# Side-chain changes in a minibinder for a DUF302 protein

The target was a bacterial DUF302 domain-containing protein.

Target sequence: MRLYLLEDFTSDQITAITSRLNEMELAGAMEGIYWLPCPQELLSDVQKDHTEECGPHCMAVEINGTELRMELLVRARNKLRCECVSYASPELRAHMIKYIDDMLTELDIYV

Starting binder sequence: RFFSEEIRFLLRELRSFVRENDDIEEVEEFMRFLIRSVEDPEEAERLKEIARRVLFRLLAGFEEDEEEERIRAQ

Co-folded model of the target and the binder:
């Protein structure tokens, strides 16, 4: 599995991150799971073709203890198993990592 | 890993539900429902860890020694 892993957050930092993700309405039904939408223009051709039926396409973020993990697999929220579920391109991966890093910077969190 | 008969039953139900359902939101809701039904806090936490691993990695069943690639910020 390919992940973006950030660790050793303080409890105050975890609280700030969690509050921000909840304000953005990204929380899934399971505690500690968030679904970050992927920009449509950075999806693969298959993913773009599948957006109406399988989308939206997202990356899963897990907050667990003092860690944040973002899976680099692009998932479709309406279709657990599909050919459109695949690892992000280098460009999409860089965009989503930057999104996380920028959010942390806005919260004054430096890892 | 050993579990009580209750937890083993819940794990079979979870596996069956995930196999039969393609909607991630419904799978998440079912997982939350199962976890909340467990009275023993230690067993509930173990079930939650398994459920998150299933949900987060949705590609296969449980495998030993899964390798992770890490990208550190810095």
């Amino acid at each position: 599995m390919r992940l973006y892993l950030l660790e050793d957050f303080t409890s105050d930092q975890i609280t700030a991150i969690t509050s921000r993700l909840n304000e953005m309405e990204l929380a899934g039904a399971m505690e500690g799971i968030y679904w970050l939408p992927c920009p449509q223009e950075l999806l693969s051709d298959v993913q773009k073709d599948h957006t109406e039926e399988c989308g939206p396409h997202c990356m899963a973020v897990e907050i667990n203890g003092t860690e944040l993990r973002m899976e680099l697999l692009v998932r479709a929220r309406n279709k657990l198993r599909c050919e459109c579920v695949s690892y992000a391109s280098p460009e999409l991966r860089a965009h989503m990592i930057k999104y996380i890093d920028d959010m942390l910077t806005e919260l004054d969190i430096y890892v | 890993r050993f579990f009580s008969e209750e937890i083993r039953f819940l794990l079979r139900e979870l596996r069956s539900f995930v196999r039969e359902n393609d909607d991630i939101e419904e799978v998440e809701e079912f997982m939350r429902f199962l976890i909340r039904s467990v009275e023993d806090p230690e067993e509930a936490e173990r079930l939650k860890e398994i459920a998150r691993r299933v949900l987060f990695r949705l590609l296969a069943g449980f495998e030993e020694d899964e390798e992770e690639e890490r990208i550190r910020a810095q």

All structures and outcomes described here were predicted computationally, and none was tested by experiment.

## Variant 1: Ile24Leu

Ile24Leu, in the binder's second helix, increased predicted affinity over the starting design. Both side chains packed against target Trp35, Arg75, Arg77 and Leu80, but with leucine the binder shifted. The backbone hydrogen bond to target Arg77 passed from binder position 24 to Glu25, and binder Asp23 came to rest on target Asn78. Moving the side chain's branch away from the backbone may have improved the fit. This variant became the template, the design on which further changes were made.

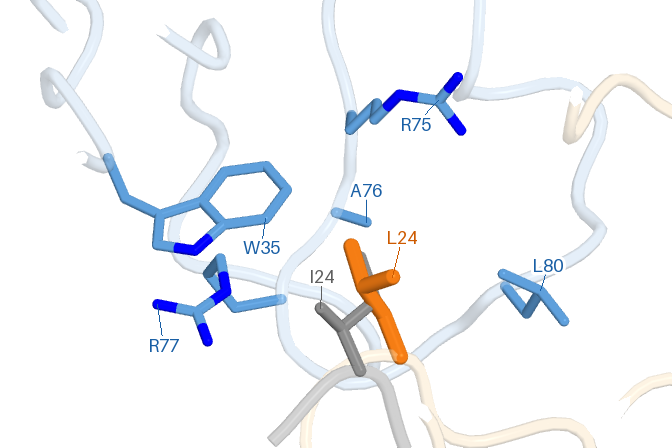
Ile24Leu, with the old side chain in gray, the new one in orange, and target Trp35, Arg75, Arg77 and Leu80 in blue. These views use one predicted model apiece and draw its polar contacts as dashes; the text counts only contacts that most of the models share.

## Variant 2: Asp22Lys + Arg53Glu

Asp22Lys + Arg53Glu scored far below the template, and the binder could no longer be placed reliably. Binder Asp22, in the loop before helix 2, had formed salt bridges with target Lys79 and Arg81, whereas binder Arg53 in helix 3 had no lasting contact. A lysine facing two positive residues was the likelier cause, although the two charge reversals were not separated.

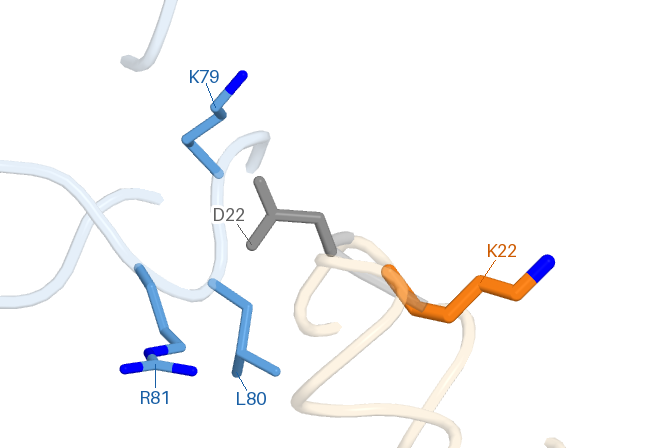
Asp22Lys beside target Lys79, Leu80 and Arg81.

## Variant 3: Arg52Tyr

The helix 3 change Arg52Tyr was predicted to be harmful. Tyrosine kept the hydrogen bond to the backbone of target Glu31 and added packing against target Met30 and Ile33, but gave up arginine's salt bridge to target Glu62. The extra nonpolar contact apparently did not make up for putting a rigid, uncharged ring beside that acidic residue.

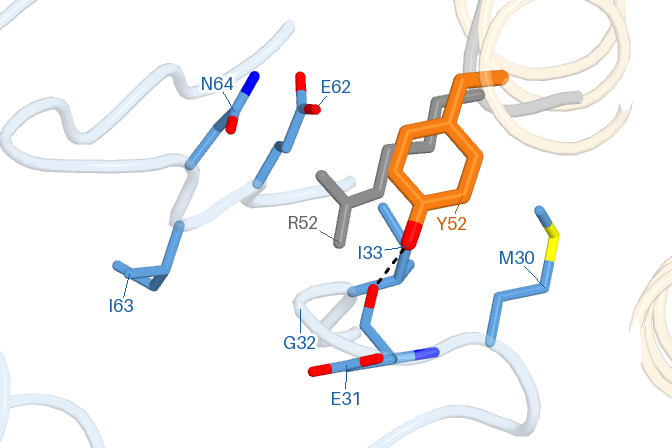
Arg52Tyr among target Met30, Glu31, Ile33 and Glu62.

## Variant 4: Leu24Phe

With Leu24Phe, predicted affinity decreased sharply. The ring met the same target residues as leucine, but its neighbors suffered: binder Asp23 lost contact with target Asn78, and binder Glu25 lost both its backbone hydrogen bond and its salt bridge to target Arg77. The larger side chain probably pushed this stretch of the binder away from the target loop.

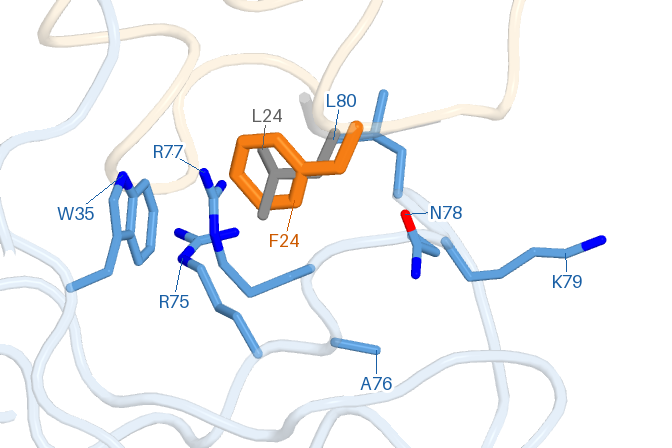
Leu24Phe with target Trp35, Arg75, Arg77, Asn78 and Leu80.

## Variant 5: Asp23Asn + Glu63Asp

Two loop changes, Asp23Asn + Glu63Asp, were predicted to be harmless but brought no gain. Binder Asn23 stayed against target Asn78 and added a hydrogen bond to it, while the shorter acid at binder position 63 lost a salt bridge to target Arg81. The effects may have cancelled, or both may have been small. The template was retained.

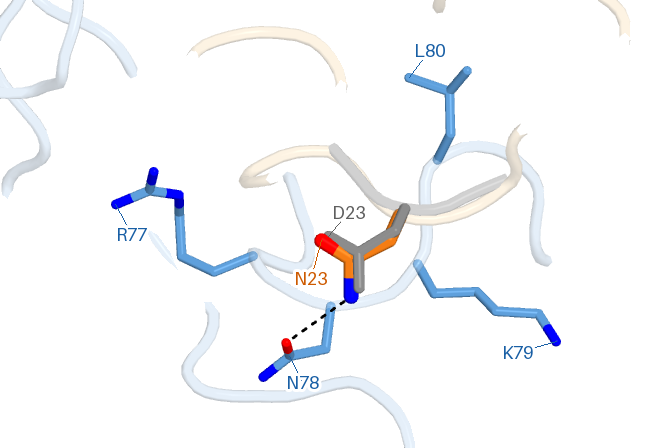
Asp23Asn beside target Arg77, Asn78, Lys79 and Leu80.

## Variant 6: Asn21Asp + Glu28Leu

The variant carrying Asn21Asp + Glu28Leu was predicted to bind much worse, with no dependable bound arrangement. In the template, Glu28 of binder helix 2 had hydrogen-bonded to target Trp35 and the backbone of target Ala29 and Met30, and paired with target Arg77. Leucine could supply none of these polar interactions. That loss offered a plausible explanation, though the new charge at binder loop position 21, whose backbone had bonded to target Arg81, may also have mattered.

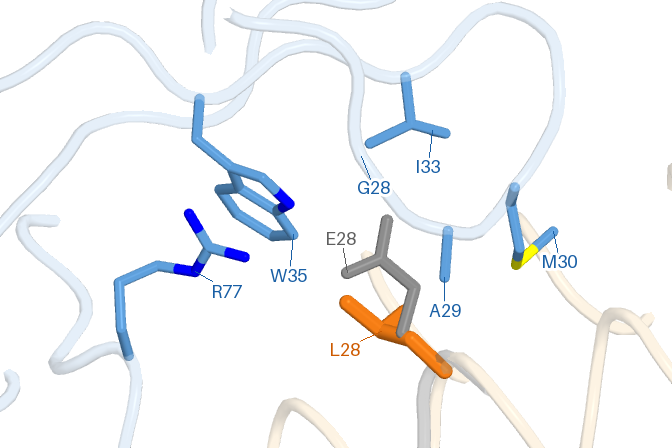
Glu28Leu with target Ala29, Met30, Trp35 and Arg77.

## Variant 7: Asp22Val + Arg52Phe

Asp22Val + Arg52Phe was predicted to be very harmful and left the binder's position uncertain. Both changes replaced a charged side chain with a hydrophobic one, removing the groups that had linked binder position 22 to target Lys79 and Arg81, and binder position 52 to target Glu62. Either loss could have contributed.

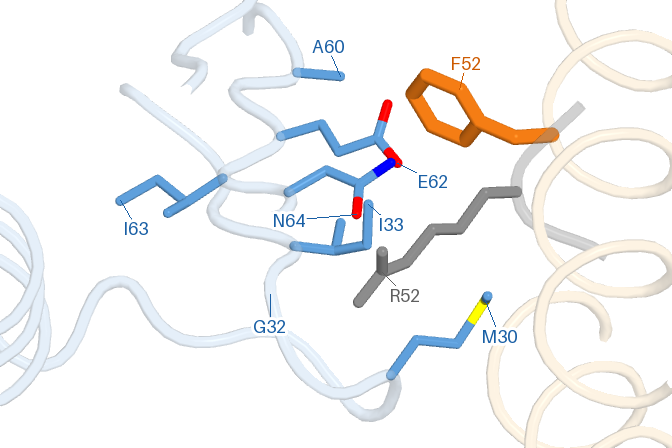
Arg52Phe near target Met30, Ile33, Glu62 and Asn64.

## Variant 8: Arg57Ala

Arg57Ala, in helix 3, left predicted affinity essentially unchanged and was not kept. The arginine had made no persistent contact, and alanine only grazed target Met1 and Arg75. Binder Leu55 picked up contact with target Met30 without evident benefit. A long, charged side chain at binder position 57 seemed dispensable.

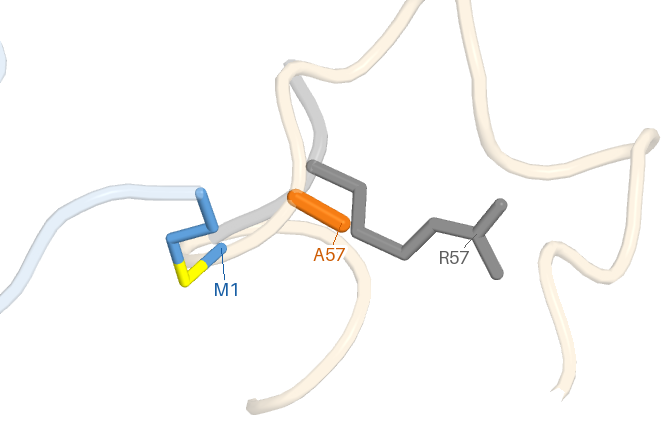
Arg57Ala near target Met1.

## Variant 9: Arg19Lys + Asp23Asn

Arg19Lys + Asp23Asn scored about level with the template, which stayed in place. At position 19 in binder helix 1, arginine and lysine alike only brushed target Arg81. Binder Asn23 again formed a hydrogen bond to target Asn78, and the repeated lack of improvement suggested that this bond added little.

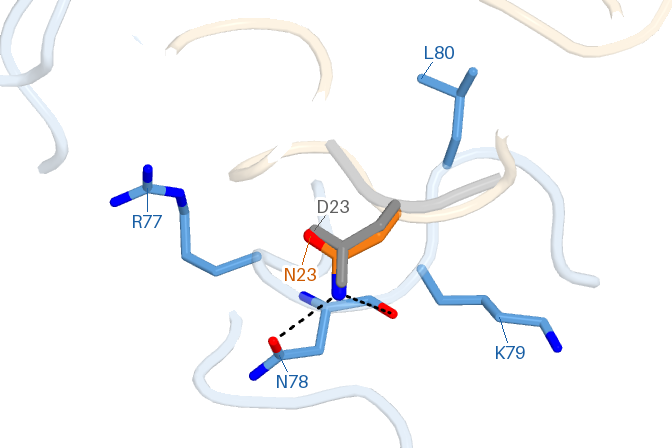
Asp23Asn alongside target residues Arg77 to Leu80.

## Variant 10: Leu24Phe + Leu59Asn

Predicted affinity decreased greatly with Leu24Phe + Leu59Asn. As in variant 4, binder Asp23 parted from target Asn78 and binder Glu25 lost its salt bridge to target Arg77. In the loop after helix 3, binder position 59 traded packing on target Leu73 for contact with target Val85 and a hydrogen bond to the backbone of target Leu80. Phenylalanine alone had been enough for a large drop, and these new contacts did not rescue it.

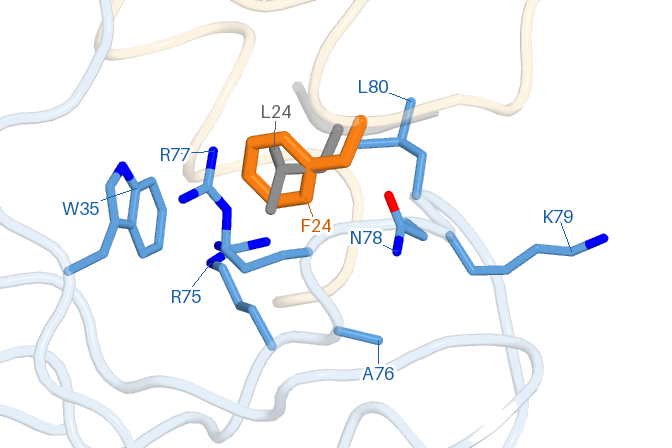
Leu24Phe beside target Trp35 and target residues Arg75 to Leu80.

## Variant 11: Glu29Trp + Arg52Asn

Glu29Trp + Arg52Asn was predicted to bind about as well as the template and was not adopted. Tryptophan in binder helix 2 lay against target Ala29, as glutamate had. Binder Asn52 touched target Ile33 but lost arginine's bonds to target Glu31 and Glu62. Elsewhere, binder Arg32 gained a hydrogen bond to the backbone of target Ala29, while binder Glu25 lost its salt bridge to target Arg77. The salt bridge from binder position 52 thus appeared nonessential, at least in this combination.

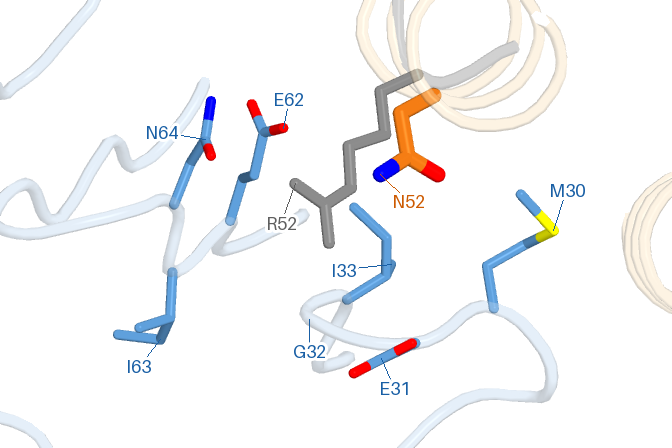
Arg52Asn with target Glu31, Ile33 and Glu62.

## Variant 12: Asp23Leu + Arg53Pro

Asp23Leu + Arg53Pro scored far below the template and gave no trustworthy model of the complex. Leucine put a nonpolar group where binder Asp23 had met the polar target Asn78. Binder Arg53 had no stable partner to lose, but proline lacks a backbone amide hydrogen and may have disrupted helix 3. Neither explanation was tested separately.

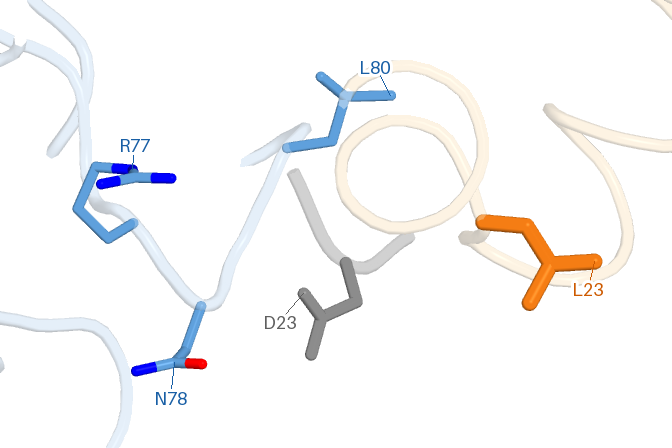
Asp23Leu, laid onto the template's pose, near target Arg77, Asn78 and Leu80.

## Variant 13: Asp23Gly + Arg52Pro

The pair Asp23Gly + Arg52Pro was predicted to be strongly harmful. Glycine scarcely reached target Asn78, and the adjacent binder Asp22 lost its salt bridge and hydrogen bond to target Arg81. Proline rested on target Ile33 and Glu62 without arginine's polar bonds. A looser loop, a distorted helix 3 or both could have been responsible.

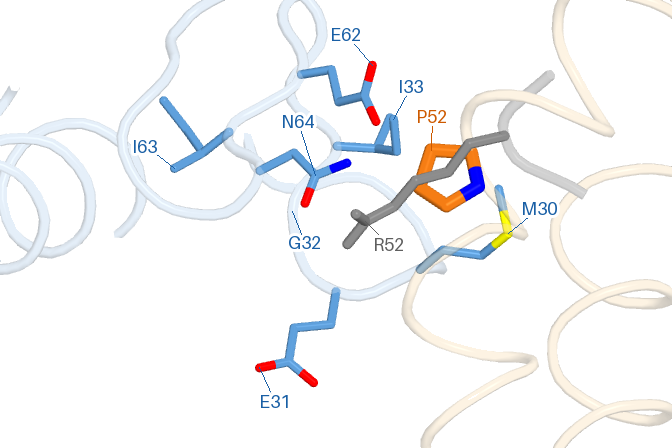
Arg52Pro near target Glu31, Ile33 and Glu62.

## Variant 14: Asp23Asn + Ala51Leu

Asp23Asn + Ala51Leu was predicted to be helpful, and the variant became the template. Binder Asn23 now hydrogen-bonded to both the side chain and the backbone of target Asn78. Leu51 in binder helix 3, like the alanine before it, made only glancing contact with target Met30. Because Asp23Asn had brought no gain in variants 5 and 9, leucine or the combination may have mattered, perhaps through packing within the binder. The contacts did not settle the question.

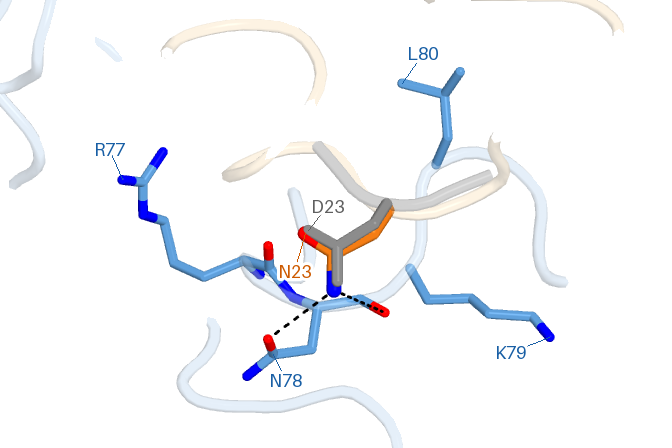
Asp23Asn with target Asn78 and its neighbors Arg77, Lys79 and Leu80.

## Variant 15: Arg52Lys + Leu59Gly

With Arg52Lys + Leu59Gly, predicted affinity increased greatly, and both changes were carried forward. Lysine kept the positive charge and the hydrogen bond to the backbone of target Glu31, while its packing moved from target Glu62 to Met30 and Ile33. Binder Ile35 and Leu55 also closed on target Met30, as binder Glu28 released it. Glycine gave up leucine's packing against target Leu80. A slimmer cation and a more flexible loop may have let the helices settle around target Met30, but neither change could be credited alone.

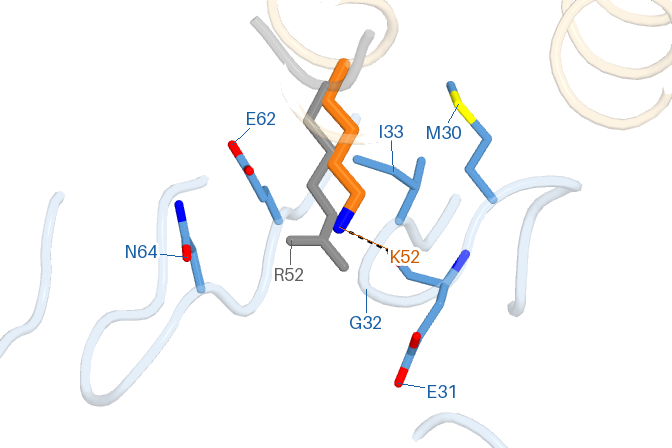
Arg52Lys among target Met30, Glu31, Ile33 and Glu62.

## Variant 16: Glu20Lys

Glu20Lys, in helix 1, made no appreciable difference to predicted affinity, so the template stood. Neither side chain held a contact with the target, which probably explained why the charge reversal was tolerated. Binder Leu55 lost its packing against target Ile33 at no apparent cost.

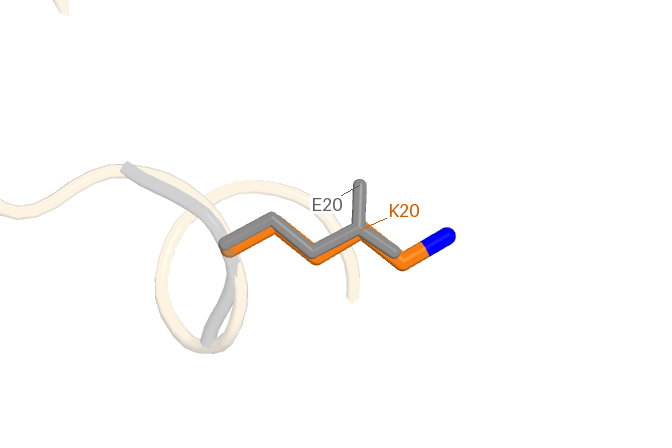
Glu20Lys, with no target residue close enough to be drawn.

## Variant 17: Glu28Tyr + Glu64Val

Glu28Tyr + Glu64Val was predicted to bind far worse than the template. Tyrosine spread across target Gly28, Ala29, Met30, Ile33 and Trp35 and still bonded to the target backbone, but lacked glutamate's hydrogen bond to target Trp35 and salt bridge to target Arg77. Binder Arg53 also lost a salt bridge to target Glu62. Binder loop position 64 had no regular contact before or after, so the missing carboxylate at position 28 was the more probable cause.

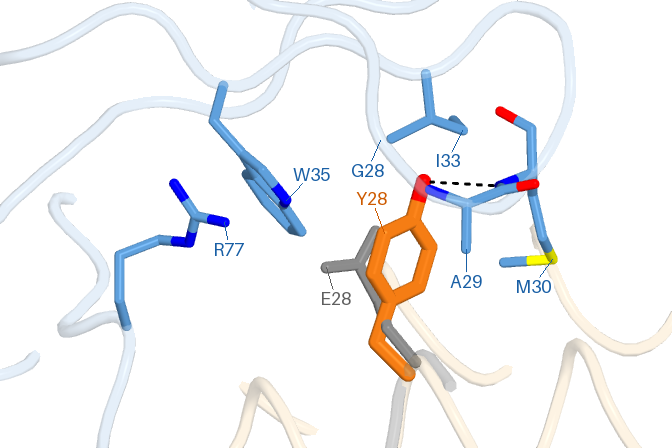
Glu28Tyr with target Ala29, Met30, Ile33, Trp35 and Arg77.

## The resulting design

The best design was variant 15, which carried Asp23Asn + Ile24Leu + Ala51Leu + Arg52Lys + Leu59Gly. It was predicted to bind far better than the starting design, with a confidently modelled interface.

Final binder sequence: RFFSEEIRFLLRELRSFVRENDNLEEVEEFMRFLIRSVEDPEEAERLKEILKRVLFRLGAGFEEDEEEERIRAQ

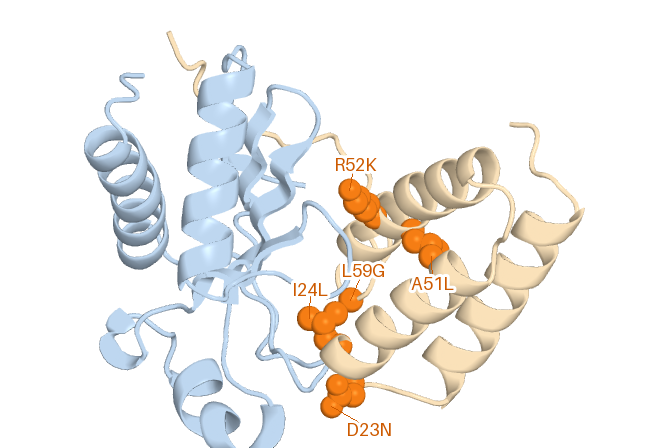
The final complex, with the target in pale blue, the binder in pale orange and side chains that differ from the start as orange spheres.

## What this target wants from a binder

The predictions favored acidic side chains facing the target's basic loop: binder Asp22 against target Lys79 and Arg81, and binder Glu25 and Glu28 against target Arg77. Between them, at binder position 24, leucine suited the site by target Trp35 and Leu80 better than isoleucine and far better than phenylalanine.

A second patch, around target Met30 and Ile33, was covered by the binder's hydrophobic Met31, Ile35, Leu55 and Phe56. At its edges, binder Lys48 and Arg53 paired with target Glu31 and Glu62, respectively. Lysine at binder position 52 was favored together with glycine at 59, while the peripheral positions 19, 20 and 57 tolerated the changes tried.

The predictions argued against phenylalanine at binder position 24 and tyrosine at 52. On the less certain evidence of paired changes, they also favored keeping the carboxylates at 22 and 28, keeping a small polar residue at 23, and avoiding proline in helix 3.